# Recognition of an acyl carrier protein by a helical minibinder

The target was an acyl carrier protein from Streptomycetaceae, a member of the family that tethers growing acyl chains during fatty acid and polyketide synthesis.

Target sequence: MVRAQLAAHAELHPAADQLARTDDLYDHGLTSLASARIMLAVEGELGIEFPERLLGKALFSSIGRLTDACAELVDARSGSVTRGVAS

Starting binder, 92 residues: SNSEMEPPKPPKDELGREYVKQVRYVMIFFVQLAEESKKKGEKVPEEDVKDYKNDLETLLQEFLQKNVAEEDKEILKDYVEKLKKLIEELAQ

In silico complex, binder last:
């Protein structure tokens, strides 16, 4: 999902499907404008909200970091926290 | 302070609120760059100042082309102008 949002809102070189998980997105054409659009789109699609402490260029320092942050927020929102009440 | 990045009132249209949010995200990135530069004893690079101001202007110009209330257009216009001045202040 993250790579699709990068492709939709950023013009990366090489394209998002050719970048390694460790490639810094700002080194490959990501702008602050594209970053803002991607964050809004990801929040809407996944039903999450990025906490302010995660906002910044570091979140986009790699596809892996952005993907992992999204997955963690989805897990926290979708009920991973409430699984402990099944006792 | 980050309170200076909030508009006086939210736009009425959902699209306007989305553009305000995008403008706010751009500003958060810039504030972090400015804080990092100050910690290193460096000024924000002139290219970054120009790029961030252009990004705000791009968002504004896109919104002005939308079929939304004139009040919402004025809200974003005033906000972007305020934030461009804030960028100049923070870059010093």

The site centred on a target helix bearing S32, L33, S35, A36, R37, M39, L40 and E43. Nearby lay the target's Y26, T31, E49, E52, L55, G56, K57 and F60. The binder approached with two helices: helix 1 presented Y25 and F29 to the middle of the site, and helix 2 met the target's S32, L33 and R37.

Nothing was measured experimentally; all structures and binding effects were computational predictions. Each candidate carried mutations in the binder and was compared with the parent, the best design up to that point.

## 1. F29Y and Q32H

The candidate combining F29Y and Q32H, both in helix 1, was predicted to bind more weakly than the starting design. Y29 gave up phenylalanine's contacts with target M39 and L55 and reached K57 and F60 instead, perhaps because its hydroxyl suited the nonpolar surface poorly. H32 preserved glutamine's hydrogen bond to the backbone of target L55. Neither mutation was kept.

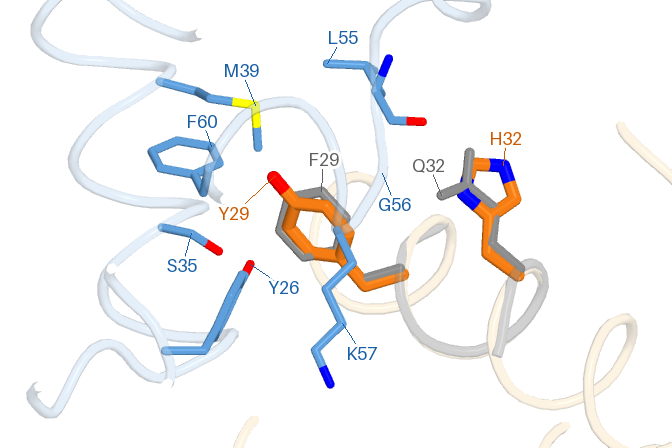
F29Y and Q32H near target M39, L55, K57 and F60, with old side chains gray, new ones orange and target residues blue. The close-ups each come from a single predicted structure, whose polar contacts are dashed; a bond that most other predictions lack is treated as absent in the text.

## 2. V26I and F29L

With V26I and F29L, predicted binding was improved. Valine had only grazed the target, whereas the longer I26 packed against target L33 and A36. L29 retained target S32 and G56 and added K57, while releasing S35, M39 and L55. Several hydrogen bonds disappeared, including that from binder Y25 to target E43, so better nonpolar fit may have outweighed them. This candidate became the parent.

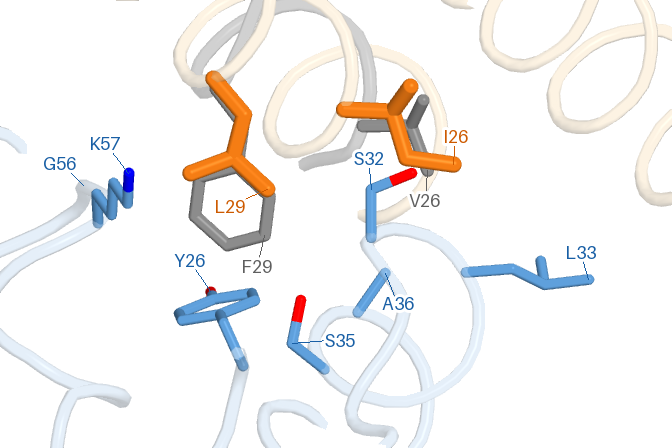
V26I and F29L beside target S32, L33, A36, G56 and K57.

## 3. E18M and Y52F

Together, E18M and Y52F were predicted to be neutral. M18 in helix 1 rested on target L40 as glutamate had, and F52 in helix 2 rested on target S32 as tyrosine had. Neither the charge nor the hydroxyl appeared essential to these contacts. The parent was retained.

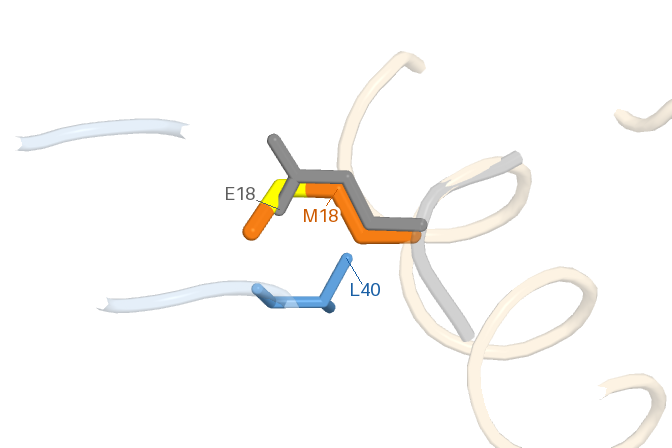
E18M next to target L40.

## 4. Q22Y and I28V

Q22Y with I28V gave a poorer predicted binder, which was set aside. In helix 1, Y22 added target R37 to glutamine's contacts with A36 and L40. The shorter V28 held target L55 but no longer reached E52, and binder K21 lost target M39. The aromatic ring's extra contact apparently did not offset these losses.

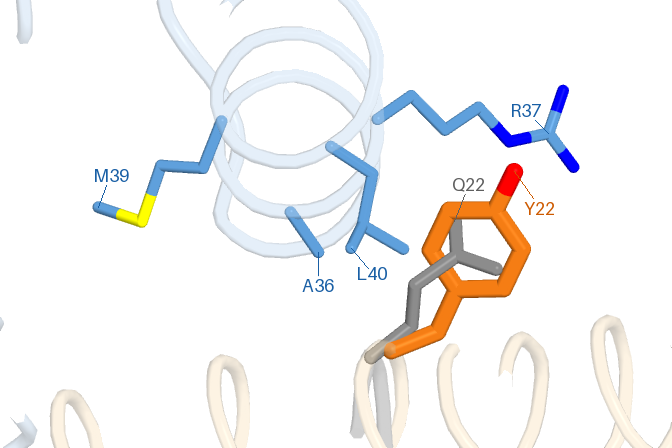
Q22Y among target A36, R37, M39 and L40.

## 5. L29F and S37A

The pair L29F and S37A was predicted to be deleterious and was not kept. Position 37 had no steady target contact with either side chain, making position 29 the likelier cause. Phenylalanine reached target S35, M39, L55 and F60 but abandoned leucine's contacts with S32 and K57. Binder K21 also lost target M39, and Y25 lost S35, suggesting that the ring displaced its neighbours.

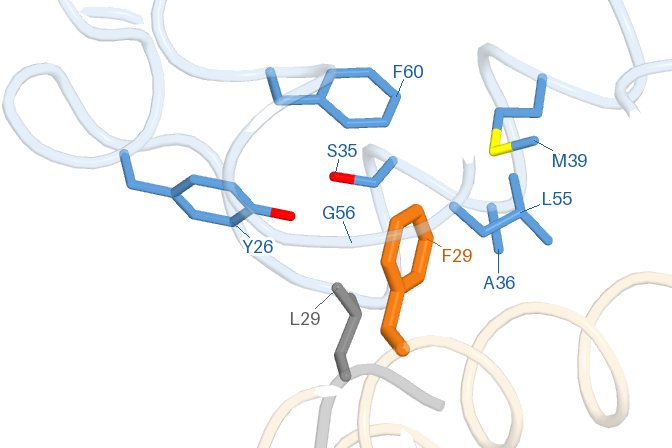
L29F facing target S35, M39, L55, G56 and F60.

## 6. D55N and E62D

Introducing D55N and E62D into helix 2 reduced predicted binding, and the parent stood. N55 still hydrogen-bonded to target S32 and packed on L33. D62, however, lost glutamate's salt bridge to target R37. The charge was conserved, but a side chain one methylene shorter probably could not span the gap.

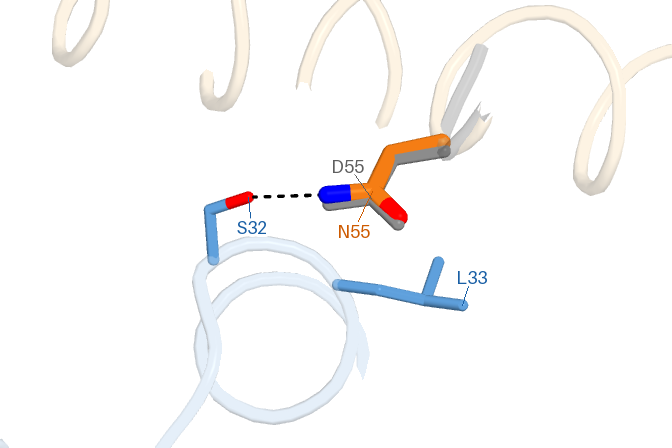
D55N beside target S32 and L33.

## 7. S1R and Q22D

A candidate with S1R and Q22D was expected to be a much weaker binder and was dropped. Neither terminal residue engaged the target steadily, and D22 touched target A36 and L40 just as glutamine had. The contacts did not explain so large a change, although desolvating a carboxylate against nonpolar residues could be costly.

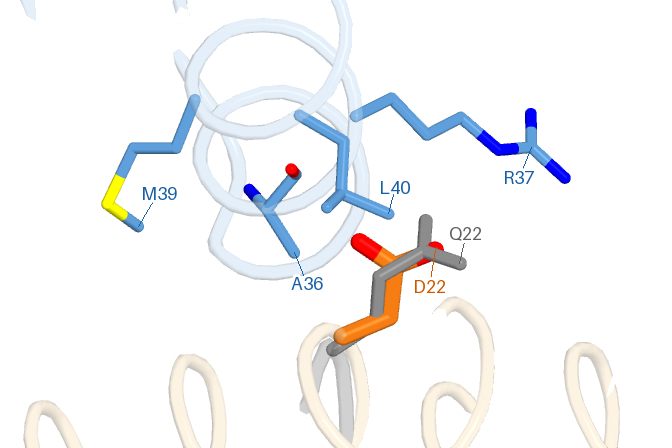
Q22D near target A36, R37 and L40.

## 8. R24F and I26M

R24F and I26M, both in helix 1, were together predicted to weaken binding. The parent's R24 formed a salt bridge with target E52, whereas F24 found no steady partner. M26 kept target L33 but lost isoleucine's packing on A36. Either loss could have mattered, and neither mutation was carried forward.

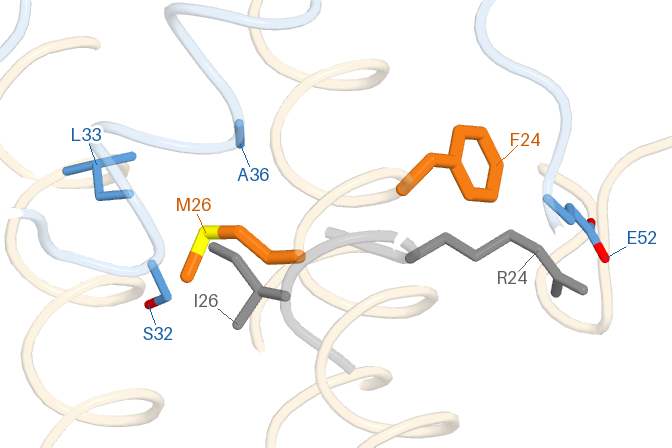
R24F and I26M with target L33, A36 and E52.

## 9. Q32M and D55E

Predicted binding was reduced by Q32M with D55E. Methionine packed on target G56 but could not replace glutamine's hydrogen bond to the K57 backbone. E55 preserved aspartate's contacts, adding packing on target S32 and a hydrogen bond to the L33 backbone. Binder Y25 lost its bond to the backbone of target G56. The lost helix 1 bonds may have dominated, and the parent remained.

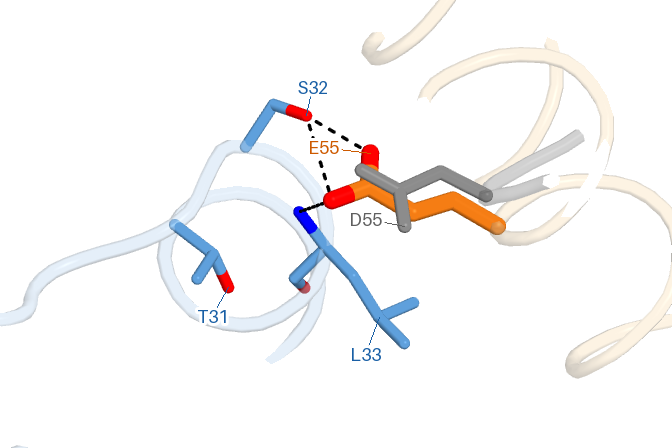
D55E beside target T31, S32 and L33.

## 10. S1E and K21E

The S1E and K21E candidate was a poorer predicted binder and was discarded. Position 1 again made no steady contact. In helix 1, K21 had formed salt bridges with target E43 and E49 while packing on M39 and L40; E21 kept only L40. Binder R24 also lost target E52. Charge reversal facing an acidic patch was the likely explanation.

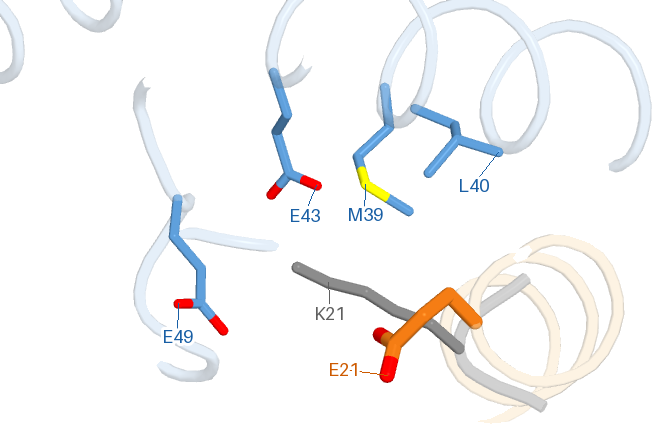
K21E opposite target M39, L40, E43 and E49.

## 11. E4Y and Y25L

With E4Y and Y25L, the binder was predicted to bind much more tightly. Position 4, in a loop, had no steady target contact before or after, which pointed to Y25L without proving it responsible. Leucine kept tyrosine's packing on target S35, A36, M39 and F60, giving up L55 and a hydrogen bond to the G56 backbone. Binder D55 regained its bond to the backbone of target L33. A compact aliphatic side chain may have let both helices seat better. This candidate became the parent.

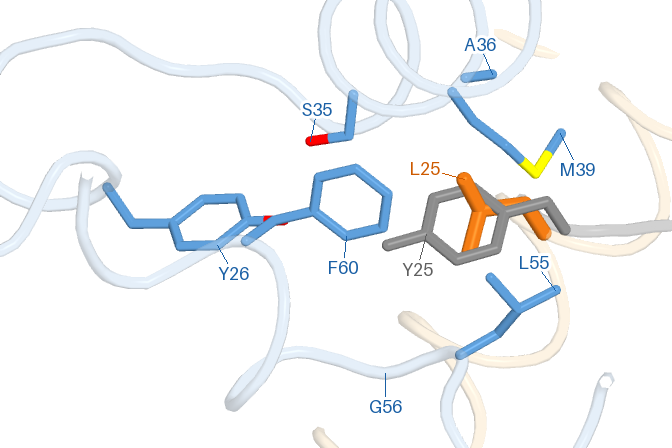
Y25L against target S35, A36, M39 and F60.

## 12. R24E and T58S

Combining R24E and T58S greatly reduced predicted binding. E24 lost arginine's salt bridge to target E52, replacing an attraction with a possible repulsion. In helix 2, S58 lacked threonine's methyl group and only brushed target L33. The two effects could not be separated, and the parent was kept.

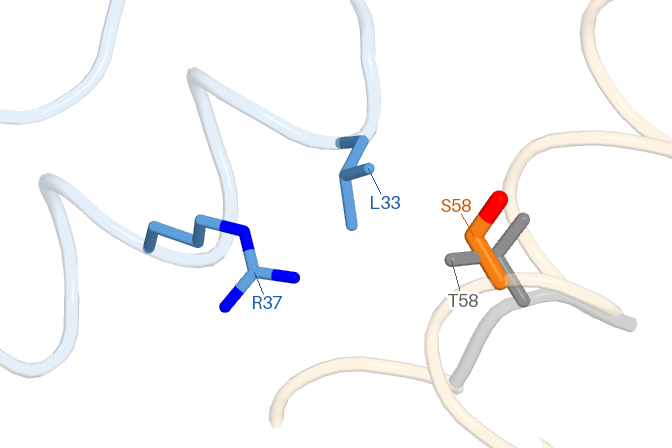
T58S near target L33 and R37.

## 13. A69S and E70Q

A69S and E70Q left predicted binding essentially unchanged. These positions, in a loop and at the start of helix 3, made no steady target contact in either design, consistent with their tolerating mild substitutions. Neither mutation was adopted.

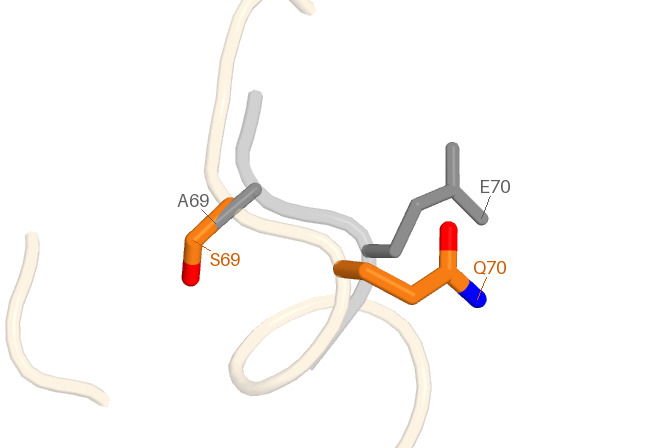
A69S and E70Q, with no target residue close enough to be drawn.

## 14. L25A and I26M

The candidate bearing L25A and I26M was expected to be a weaker binder and was not retained. A25 touched target A36 and L40 but lost leucine's reach to S35, M39 and F60. M26 matched isoleucine's contacts. The pose shifted, and binder K21 lost target M39 and E43, suggesting that alanine was too small to anchor helix 1.

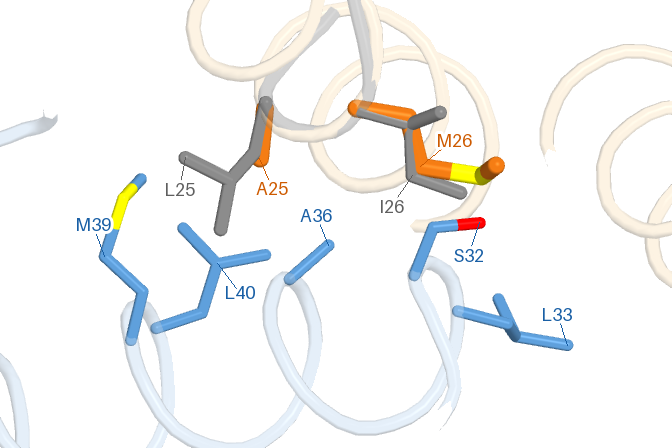
L25A and I26M near target L33, A36, M39 and L40, with the old binder laid onto the new pose.

## 15. M5L and I28T

The predicted effect of M5L with I28T was neutral. Loop residue 5 lost only a marginal contact with target E52. Isoleucine at 28 had packed on target E52 and L55, whereas threonine merely skimmed L55 and G56; binder L29 gained target Y26. Packing at 28 therefore seemed dispensable in this setting. The parent stayed.

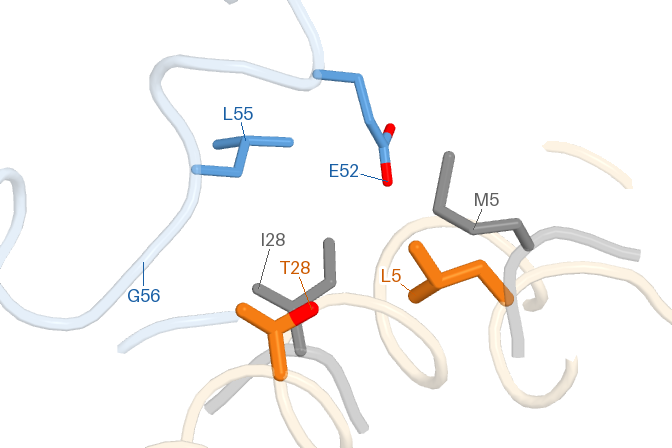
M5L and I28T with target E52, L55 and G56.

## 16. K21Y and I26T

K21Y together with I26T was predicted to be strongly deleterious. Y21 packed on target M39, L40 and E43, but a hydrogen bond to E43 replaced lysine's salt bridges. The smaller, polar T26 lost target L33 and scarcely met S32 and A36. Binder L25 also released target S35 and F60, so both charge pairing and central packing appeared to suffer. The pair was dropped.

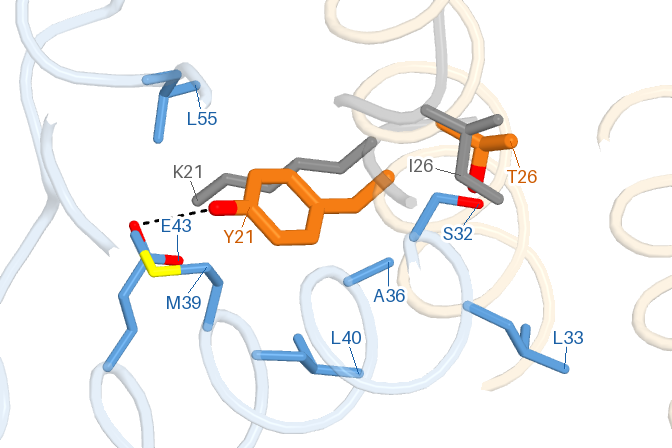
K21Y and I26T along target S32, L33, A36, M39, L40 and E43.

## 17. E18V and L29W

E18V and L29W produced a far poorer predicted binder, leaving the parent in place. V18 maintained glutamate's contact with target L40. W29 kept target S32 and K57 and added S35 and F60, but lost G56, while binder K21 lost target M39. As with phenylalanine, a bulky ring at 29 may have disturbed the seating of helix 1.

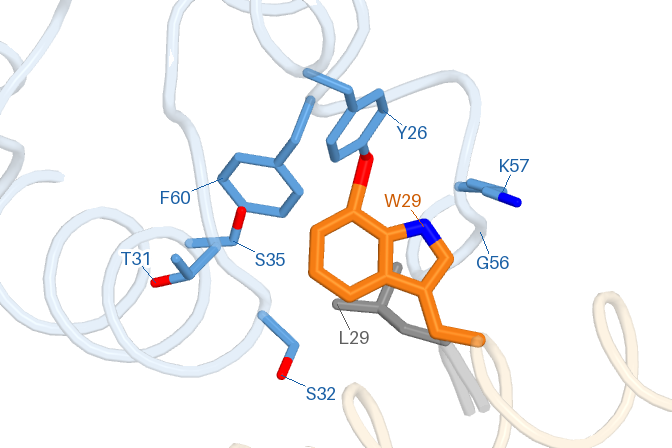
L29W among target S32, S35, G56, K57 and F60.

## 18. L25Y and L29F

Restoring the original aromatics through L25Y and L29F gave a candidate predicted to bind much more weakly. Y25 gained target L55 and a hydrogen bond to E43 but lost S35 and F60. F29 traded target K57 for S35 and M39, and binder R24 lost its salt bridge to target E52. Because Y4 was still present, the result supported the importance of the leucine pair, which was kept.

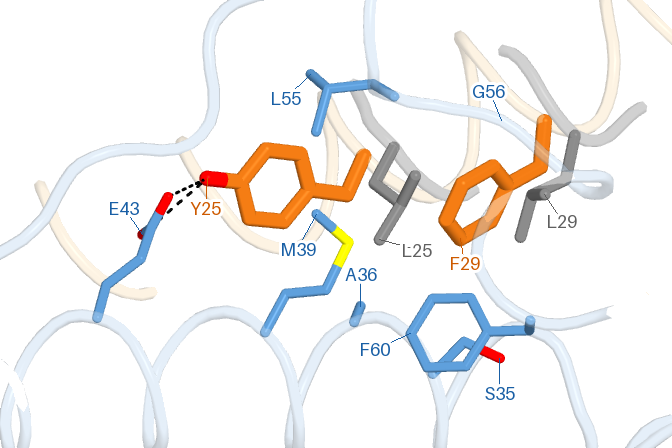
L25Y and L29F facing target S35, M39, E43, L55 and F60.

## 19. Q22L and E36D

For Q22L with E36D, predicted binding was reduced. L22 packed on target A36 and L40 as glutamine had, and D36, further along helix 1, lost only a faint contact with target K57. The contacts offered little explanation, and neither mutation was kept.

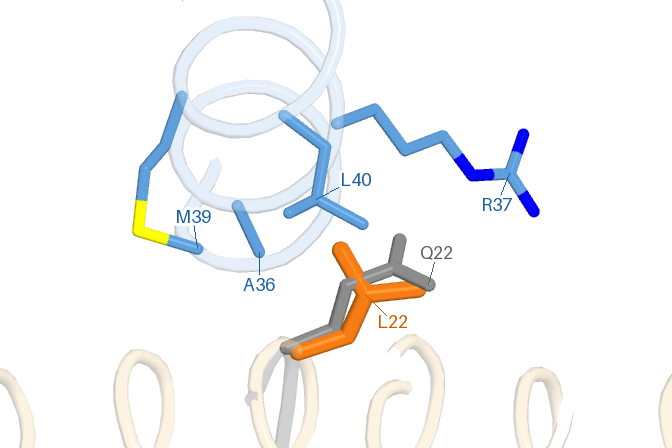
Q22L beside target A36, R37, M39 and L40.

## The resulting design and what the target favors

Candidate 11 was the best overall, carrying E4Y, Y25L, V26I and F29L. It had a confidently modelled interface and was predicted to bind much more tightly than the starting design.

Final sequence: SNSYMEPPKPPKDELGREYVKQVRLIMILFVQLAEESKKKGEKVPEEDVKDYKNDLETLLQEFLQKNVAEEDKEILKDYVEKLKKLIEELAQ

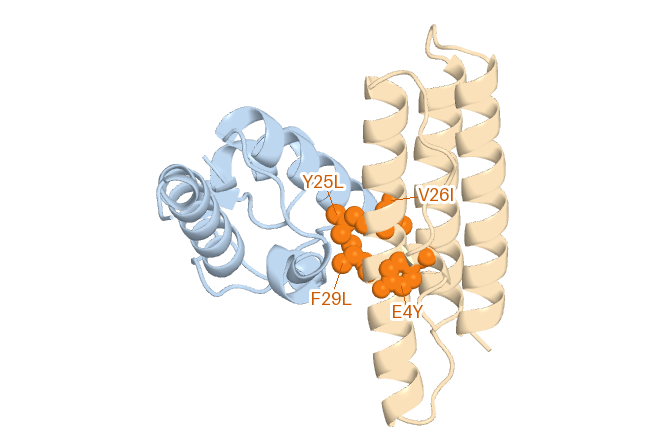
The final complex, with the target pale blue, the binder pale orange and side chains that differ from the start as orange spheres.

The predictions favored a centre of medium-sized, branched aliphatic residues on binder helix 1: L25 against target S35, A36, M39 and F60; I26 against S32, L33 and A36; and L29 against S32, G56 and K57. Around this centre they favored complementary charges, with binder K21 facing target E43 and E49, R24 facing E52, and E62 long enough to reach R37. Binder D55 hydrogen-bonded to target S32 and the L33 backbone, while T58 and L59 covered L33. Glutamine was preferred at binder positions 22 and 32, and the tested changes at 5, 52, 69 and 70 were tolerated.

Since mutations came in pairs, these assignments remained inferences. The predictions argued against aromatic bulk at binder positions 25 and 29, alanine at 25, methionine or threonine at 26, removing the positive charges at 21 and 24, and an acid at 22.